An asparagine on a β-strand, flanked by a leucine and a phenylalanine, marked the centre of the site studied on the double-stranded RNA-binding (DRBM) domain of ribonuclease 3 from Albidiferax ferrireducens. Variants of an antibody Fv directed at this site were each compared with the best design so far, termed the parent. The structures and outcomes were all computed predictions, and none was tested experimentally.

Target sequence: DPKTELQEWLQGRKMNLPLYRVVATLGAAHKQTFDVECEIVELNFLERGIGGSRRAGEQAAAAAMLQTLKA

Starting design: VH: EVQLVESGGGLVKPGGSLRLSCAASGFTFSNYHMHWVRQTPEKRLEWVATIMAVADITYFPDSVKGRFTISRDNAKNSLYLQMNSLRAEDTAVYYCARGPPRGMRYSYNNMDVWGQGTTVTVSS VL: DIVMTQTPLSLSVTPGQPASISCKSSQRIKQTPGRSRLNWYLQKPGQSPQLLIYYASNRASGVPDRFSGSGSGTDFTLKISRVEAEDVGVYYCMQYYATKYTFGGGTKVEIK

In silico complex, binder last:
């Protein structure tokens, strides 16, 4: 679970939790795509993720963030 | 006035080591991520190290990873670059550069202040 | 790594005439809308680089309004509406979206 893994990574370093924000919704009302931003304020990192729900978008953004942190 | 002043450059033989220092003033050093950037004799700019203001987090390009380390002493407002196993291609002017401040909701610009540079020459 | 390609390599400009410099990235530079993590720098002869433009289009403090930046995704442009003598130097773009920051190869601007 990317969101849980990211949270644990931050808490192990005594940083604040990630901030998630829907920055766009796309598509028709019955089939929306959520474009979600994940921010780690203390590191000035931002990543985006797309999903069929807000939570799926958040998981995708968190996964992208974990790749950035591990780079 | 925000200032960064590098020192410690010089002539060193291949395989040698050198430690660069950067003295910071005019801002709260401990709040800022910091970088080292070098400029080769061909005038190319290459990022070589980052140290975050938090949690001893550092990043390096593959070209120097394992040979260079970056550290900071917030009490002394100082940034350091330890360069080991130096090669001819490490010859450059080395700049320290200020990154964004930690903890802001939106990032300020990155590498907005640069020092004057210190020259490292790696030659037999 | 994200490769930044600048064109042209050099530019010789009559004073008062416009100049345009292109910077293209090998990958999209993902960002919050309106905030592409791409900067432009000018290194005047004998000086260290100085920030001109941040977030692709924002002028840094003290930078004249004849400098403008634009672009998104993979294509970024720096324009100087009327080149002046003090604009001589080497211009670099830099991406800082990824933790492995990379610079363009530079564009030398001269007065002819």
């Amino acid at each position: 679970d990317p969101k849980t893994e990211l949270q644990e990574w931050l808490q192990g370093r005594k940083m604040n939790l990630p901030l998630y924000r829907v920055v766009a919704t796309l598509g028709a009302a019955h089939k929306q795509t959520f474009d979600v931003e994940c921010e780690i304020v203390e590191l000035n990192f931002l990543e985006r993720g797309i999903g069929g729900s807000r939570r799926a978008g958040e998981q995708a953004a968190a996964a992208a963030m974990l790749q950035t942190l591990k780079a | 006035e925000v200032q960064l002043v590098e020192s410690g450059g010089g002539l060193v033989k291949p395989g040698g080591s050198l430690r660069l220092s950067c003295a910071a003033s005019g801002f709260t050093f401990s709040n800022y991520h910091m970088h080292w950037v070098r400029q080769t004799p061909e005038k190319r700019l290459e990022w070589v190290a980052t140290i975050m203001a938090v949690a001893d987090i550092t990043y390096f390009p593959d070209s120097v990873k394992g040979r260079f380390t970056i550290s900071r002493d917030n009490a002394k407002n100082s940034l350091y670059l330890q360069m080991n196993s130096l090669r001819a291609e490490d010859t450059a002017v080395y700049y320290c550069a200020r990154g964004p401040p930690r903890g802001m909701r939106y990032s300020y610009n990155n590498m907005d202040v640069w020092g004057q540079g210190t020259t490292v020459t790696v030659s037999s | 790594d994200i490769v930044m390609t600048q064109t042209p390599l050099s530019l010789s400009v009559t004073p008062g005439q416009p100049a345009s410099i292109s910077c293209k990235s090998s990958q999209r530079i993902k960002q919050t809308p309106g905030r592409s993590r791409l900067n432009w720098y000018l290194q005047k002869p004998g000086q260290s680089p100085q920030l001109l433009i941040y977030y692709a289009s924002n002028r840094a403090s003290g930078v004249p309004d004849r400098f403008s930046g634009s672009g998104s995704g993979t294509d970024f442009t720096l324009k100087i509406s009327r080149v002046e003598a003090e604009d001589v130097g080497v211009y670099y773009c830099m991406q800082y979206y990824a933790t492995k920051y990379t610079f363009g190869g530079g564009t030398k601007v001269e007065i002819k």

Residues were numbered sequentially along each chain.

## Round 1

The binder with heavy-chain Tyr106→Pro + light-chain Gln31→Pro was predicted to underperform the parent. The tyrosine had made no lasting contact, while the glutamine backbone had hydrogen-bonded to target Arg48. The variant could not be placed reliably. Proline restricts the backbone and may have distorted either loop.

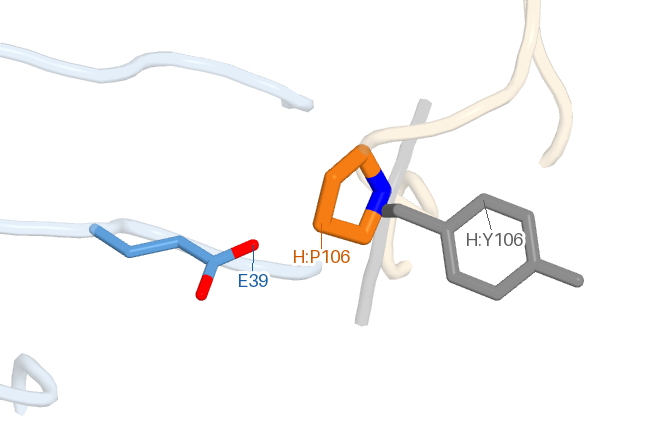
Heavy-chain Tyr106→Pro near target Glu39, overlaid on the parent's pose, with the old side chain gray, the new orange and the target blue. Dashes in these pictures mark polar contacts in a single prediction; some don't hold up in repeat predictions, and the text doesn't count them.

## Round 2

Once heavy-chain Ala55→Gln was made, the binder was expected to grip the target more loosely than the parent did. This CDR-H2 alanine had only grazed target Arg13. Glutamine may have been too long for the space, although no dependable pose emerged to show this.

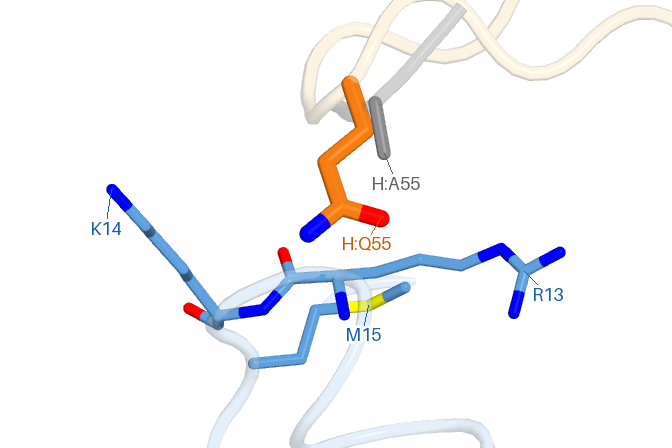
Heavy-chain Ala55→Gln, overlaid on the parent's pose, beside target Arg13, Lys14 and Met15.

## Round 3

Computationally, the binder carrying heavy-chain Arg105→Leu bound unfavorably compared with the parent. The CDR-H3 arginine had rested against target Leu19 and formed a salt bridge with Glu39, despite lying near the target's like-charged Arg21. The variant's placement was uncertain, but losing the bridge plausibly outweighed any relief from repulsion.

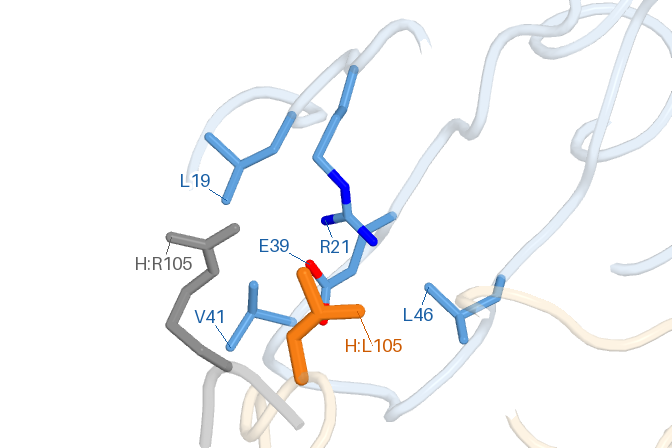
Heavy-chain Arg105→Leu, overlaid on the parent's pose, among target Leu19, Arg21, Glu39, Val41 and Leu46.

## Round 4

The binder with heavy-chain Met104→Val was predicted to outbind the parent by a wide margin, and became the new parent. Methionine had merely brushed target Val41, whereas the valine backbone hydrogen-bonded to target Asn44, the central asparagine. Heavy-chain His33 and Tyr59 gained packing against target Asn44 and Leu69, respectively, and the heavy-chain Tyr106 backbone bonded to target Glu39. Heavy-chain Arg105 also no longer lay close to target Arg21. The short, β-branched valine probably settled CDR-H3 into a better-fitting shape.

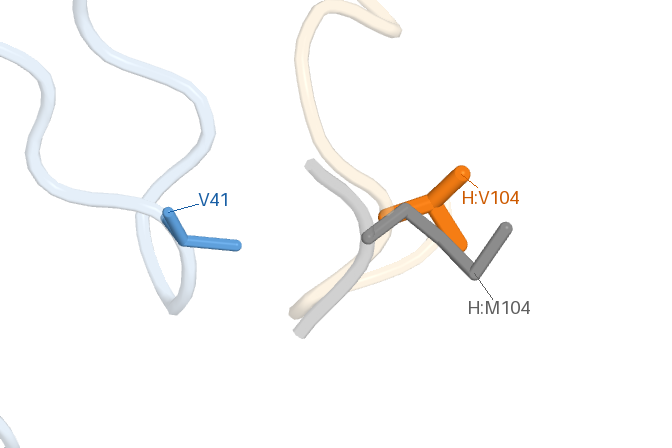
Heavy-chain Met104→Val beside target Val41.

## Round 5

With heavy-chain Arg105→Leu made in this new background, the modelled grip was far looser than the parent's. Arginine had lain across target Leu19 and Val41 while pairing with Glu39, and the variant found no convincing position. Leucine offers hydrocarbon surface but lacks the reach and charge that this patch appeared to need.

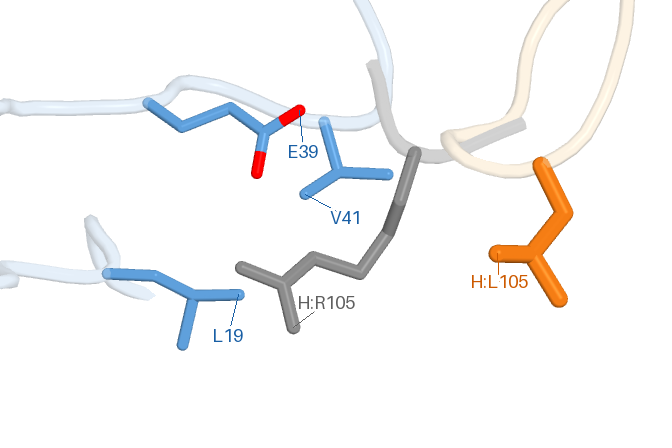
Heavy-chain Arg105→Leu, overlaid on the parent's pose, with target Leu19, Glu39 and Val41.

## Round 6

In the calculations, the binder carrying light-chain Tyr97→Arg bound favorably compared with the parent, and the replacement was carried forward. The CDR-L3 tyrosine had hydrogen-bonded to target Glu47, which arginine only just reached. These contacts did not explain the gain, though attraction between opposite charges may have contributed.

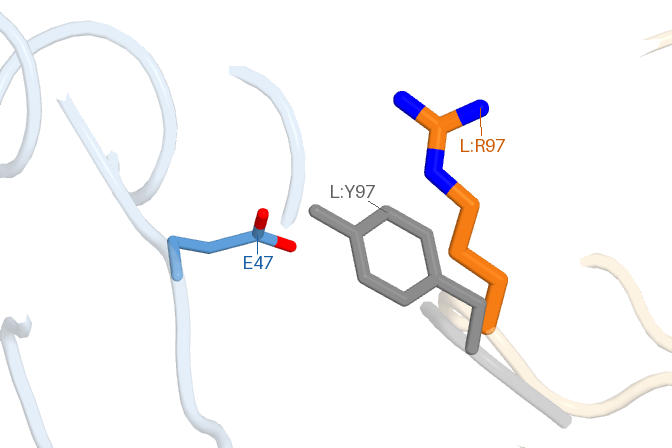
Light-chain Tyr97→Arg beside target Glu47.

## Round 7

The binder with heavy-chain Pro100→Ser fell short of the parent in predicted affinity. Proline had packed against target Asn44, which serine scarcely met. New contacts appeared elsewhere, but heavy-chain His33 lost both its packing and its hydrogen bond with target Leu43. A small polar side chain seemed a poor substitute for the nonpolar ring.

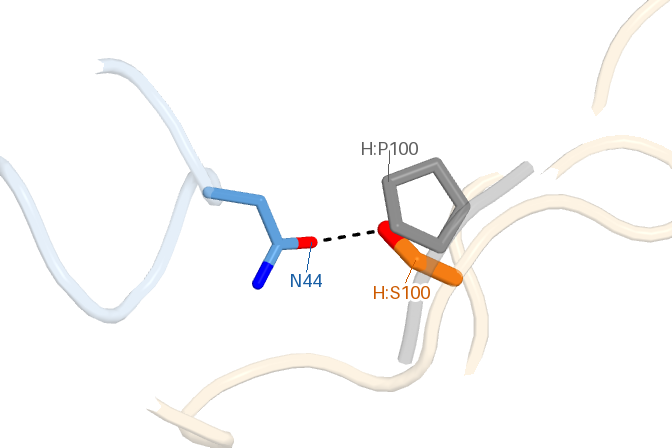
Heavy-chain Pro100→Ser beside target Asn44.

## Round 8

Once heavy-chain Arg102→Tyr + Ser107→Ala were made, the binder was expected to hold the target far more loosely than the parent did. Arginine had skimmed target Val41, Glu42 and Asn44; tyrosine leaned on Glu42, and alanine preserved serine's backbone bond to Asn44. Light-chain Lys30 gained a salt bridge to target Glu47, but heavy-chain Val54 left target Met15 and Leu43. Removing a positive charge near Glu42 may have hurt, although the two replacements were not separated.

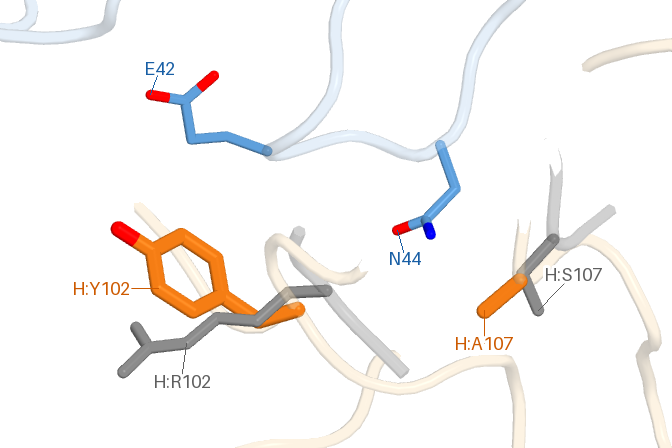
Heavy-chain Arg102→Tyr + Ser107→Ala with target Glu42 and Asn44.

## Round 9

Computationally, the binder carrying heavy-chain Val104→Met bound very unfavorably compared with the parent. The backbone bond to target Asn44 survived, so that bond alone could not explain valine's advantage. Although heavy-chain Arg102 gained a salt bridge to target Glu42, heavy-chain His33 lost hold of target Leu43, and heavy-chain Tyr106 lost its backbone bond to target Glu39. This again suggested an effect on loop shape.

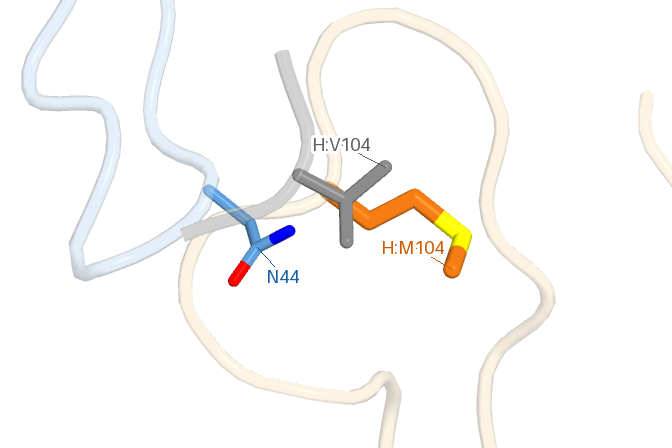
Heavy-chain Val104→Met beside target Asn44.

## Round 10

The binder with heavy-chain Tyr108→Gln + light-chain Arg97→Lys was predicted to underperform the parent severely. Tyrosine had hydrogen-bonded to target Glu39 and covered Asn44, Phe45 and Leu46, whereas glutamine made no persistent contact. Lysine, like arginine, only grazed target Glu47. The missing ring was the likelier cause, though neither replacement was tested alone.

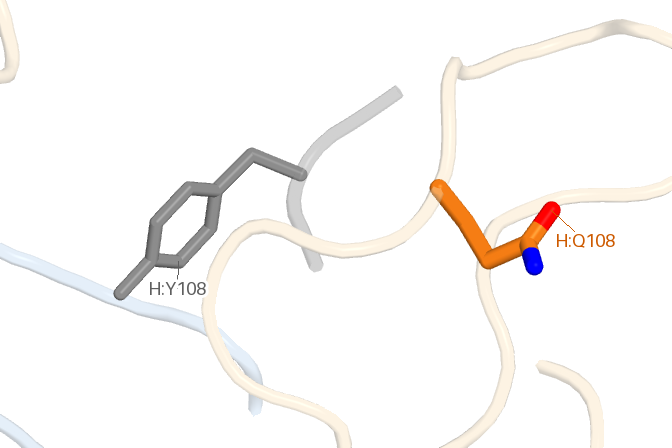
Heavy-chain Tyr108→Gln, with the parent overlaid on the new pose and no target residue near enough to draw.

## Round 11

After heavy-chain Pro100→Ala, the binder was expected to grip about as tightly as the parent, which was retained. Alanine packed against target Asn44 as proline had, and only the backbone bond from light-chain Gln31 to target Arg48 disappeared. Set beside the serine result, this suggested that a small nonpolar contact mattered more than proline's rigidity.

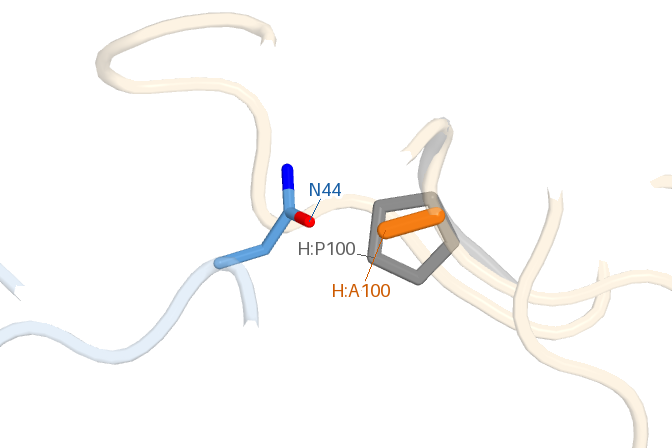
Heavy-chain Pro100→Ala beside target Asn44.

## Round 12

As modelled, the binder carrying heavy-chain Tyr108→Val bound less favorably than the parent. Valine kept neither tyrosine's hydrogen bond to target Glu39 nor its packing along Asn44, Phe45 and Leu46, and heavy-chain Tyr106 also lost its contacts with Glu39. Hydrophobic character without tyrosine's reach and hydroxyl was apparently insufficient.

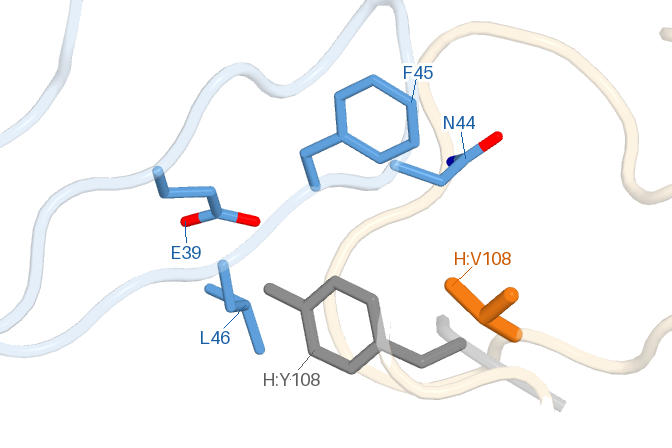
Heavy-chain Tyr108→Val with target Glu39, Asn44, Phe45 and Leu46.

## Round 13

The binder with heavy-chain Arg102→Asn fell far below the parent in predicted affinity. Asparagine packed against target Glu42, which arginine had only brushed, but heavy-chain Val54 and Tyr106 lost their packing on target Leu43 and Glu39, respectively. As in round 8, closer contact came with a poorer outcome, suggesting that arginine contributed through charge or support of the loop.

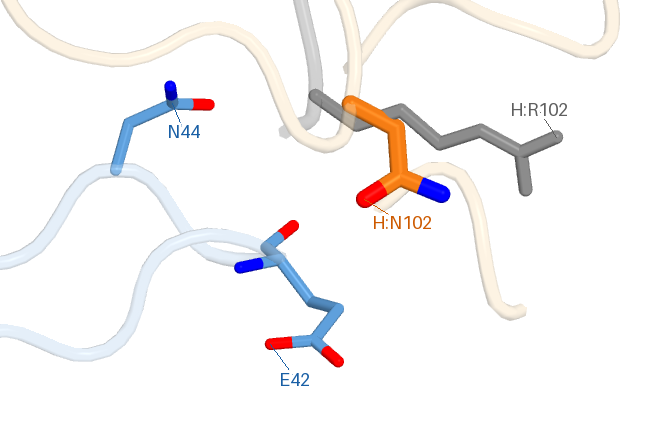
Heavy-chain Arg102→Asn with target Glu42 and Asn44.

## Round 14

Once heavy-chain Pro101→Ser + light-chain Thr99→Ile were made, the binder was expected to grip more tightly than the parent did, and both were carried forward. Serine kept proline's backbone bond to target Asn44. Threonine had contacted only target Phe45 in the parent, while isoleucine also reached Thr68 and Ala71. The larger nonpolar side chain may have filled the space between strand and helix, but the credit could not be divided.

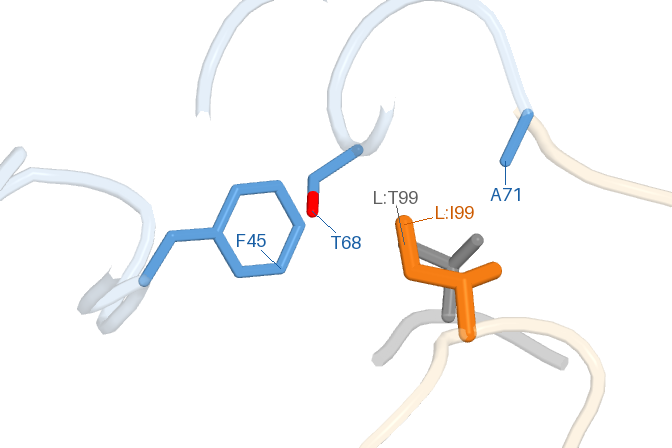
Light-chain Thr99→Ile with target Phe45, Thr68 and Ala71.

## Round 15

Computationally, the binder carrying heavy-chain Val104→Leu + Arg105→Leu bound much less favorably than the parent. Valine's backbone bond to target Asn44 gave way to a glancing contact with Val41. Arginine's packing and salt bridge vanished, leaving leucine scarcely in reach of target Glu39. Heavy-chain Tyr106 and Ser107 also lost backbone bonds to the target, suggesting that the disturbance spread along CDR-H3.

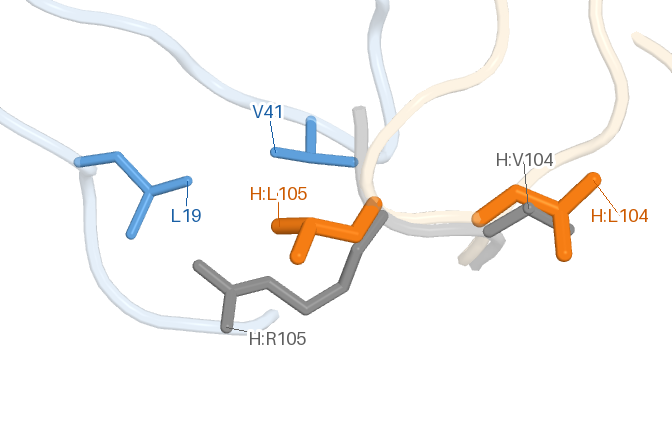
Heavy-chain Val104→Leu + Arg105→Leu near target Leu19 and Val41, with the parent overlaid on the new pose.

## Round 16

The binder with heavy-chain Met52→Leu was predicted to underperform the parent greatly. The CDR-H2 methionine had spanned target Leu43 and Phe45, but leucine reached only Leu43. The pose shifted, and heavy-chain His33 lost its hydrogen bond to target Asn44, while heavy-chain Ile57 and Pro100 lost packing. Methionine's longer, unbranched chain probably suited this surface better.

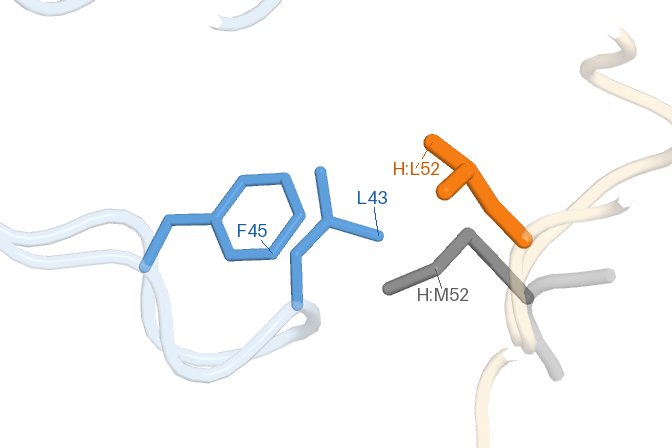
Heavy-chain Met52→Leu with target Leu43 and Phe45.

## The preferred interface

The best design was that of round 14, which far exceeded the start in predicted binding. It carried heavy-chain Pro101→Ser + Met104→Val and light-chain Tyr97→Arg + Thr99→Ile, and its interface was modelled with confidence.

Final design: VH: EVQLVESGGGLVKPGGSLRLSCAASGFTFSNYHMHWVRQTPEKRLEWVATIMAVADITYFPDSVKGRFTISRDNAKNSLYLQMNSLRAEDTAVYYCARGPSRGVRYSYNNMDVWGQGTTVTVSS VL: DIVMTQTPLSLSVTPGQPASISCKSSQRIKQTPGRSRLNWYLQKPGQSPQLLIYYASNRASGVPDRFSGSGSGTDFTLKISRVEAEDVGVYYCMQYRAIKYTFGGGTKVEIK

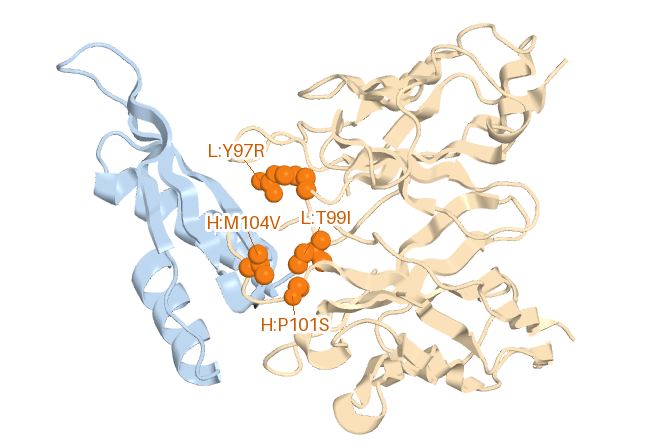
The final complex, with the target pale blue, the binder pale orange and the side chains that differ from the start as orange spheres.

The predictions favored a heavy-chain CDR-H3 that surrounded target Asn44 with backbone hydrogen bonds, supplied by Ser101, Val104 and Ser107. Within that loop they preferred proline or alanine at 100, arginine at 102 and compact valine at 104. Heavy-chain Arg105 and Tyr108 each combined packing with a polar bond to target Glu39. Around target Phe45, they favored flexible methionine at heavy-chain 52 and, on the evidence of a paired replacement, isoleucine at light-chain 99. Arginine suited light-chain 97, where it formed a salt bridge with target Glu47 in the final model.

They argued against glutamine at heavy-chain 55 and the paired prolines at heavy-chain 106 and light-chain 31. Above all, they disfavored neutral replacements for the two heavy-chain arginines at 102 and 105, a longer side chain at 104, loss of the ring at 108, and a branched substitute for methionine at 52.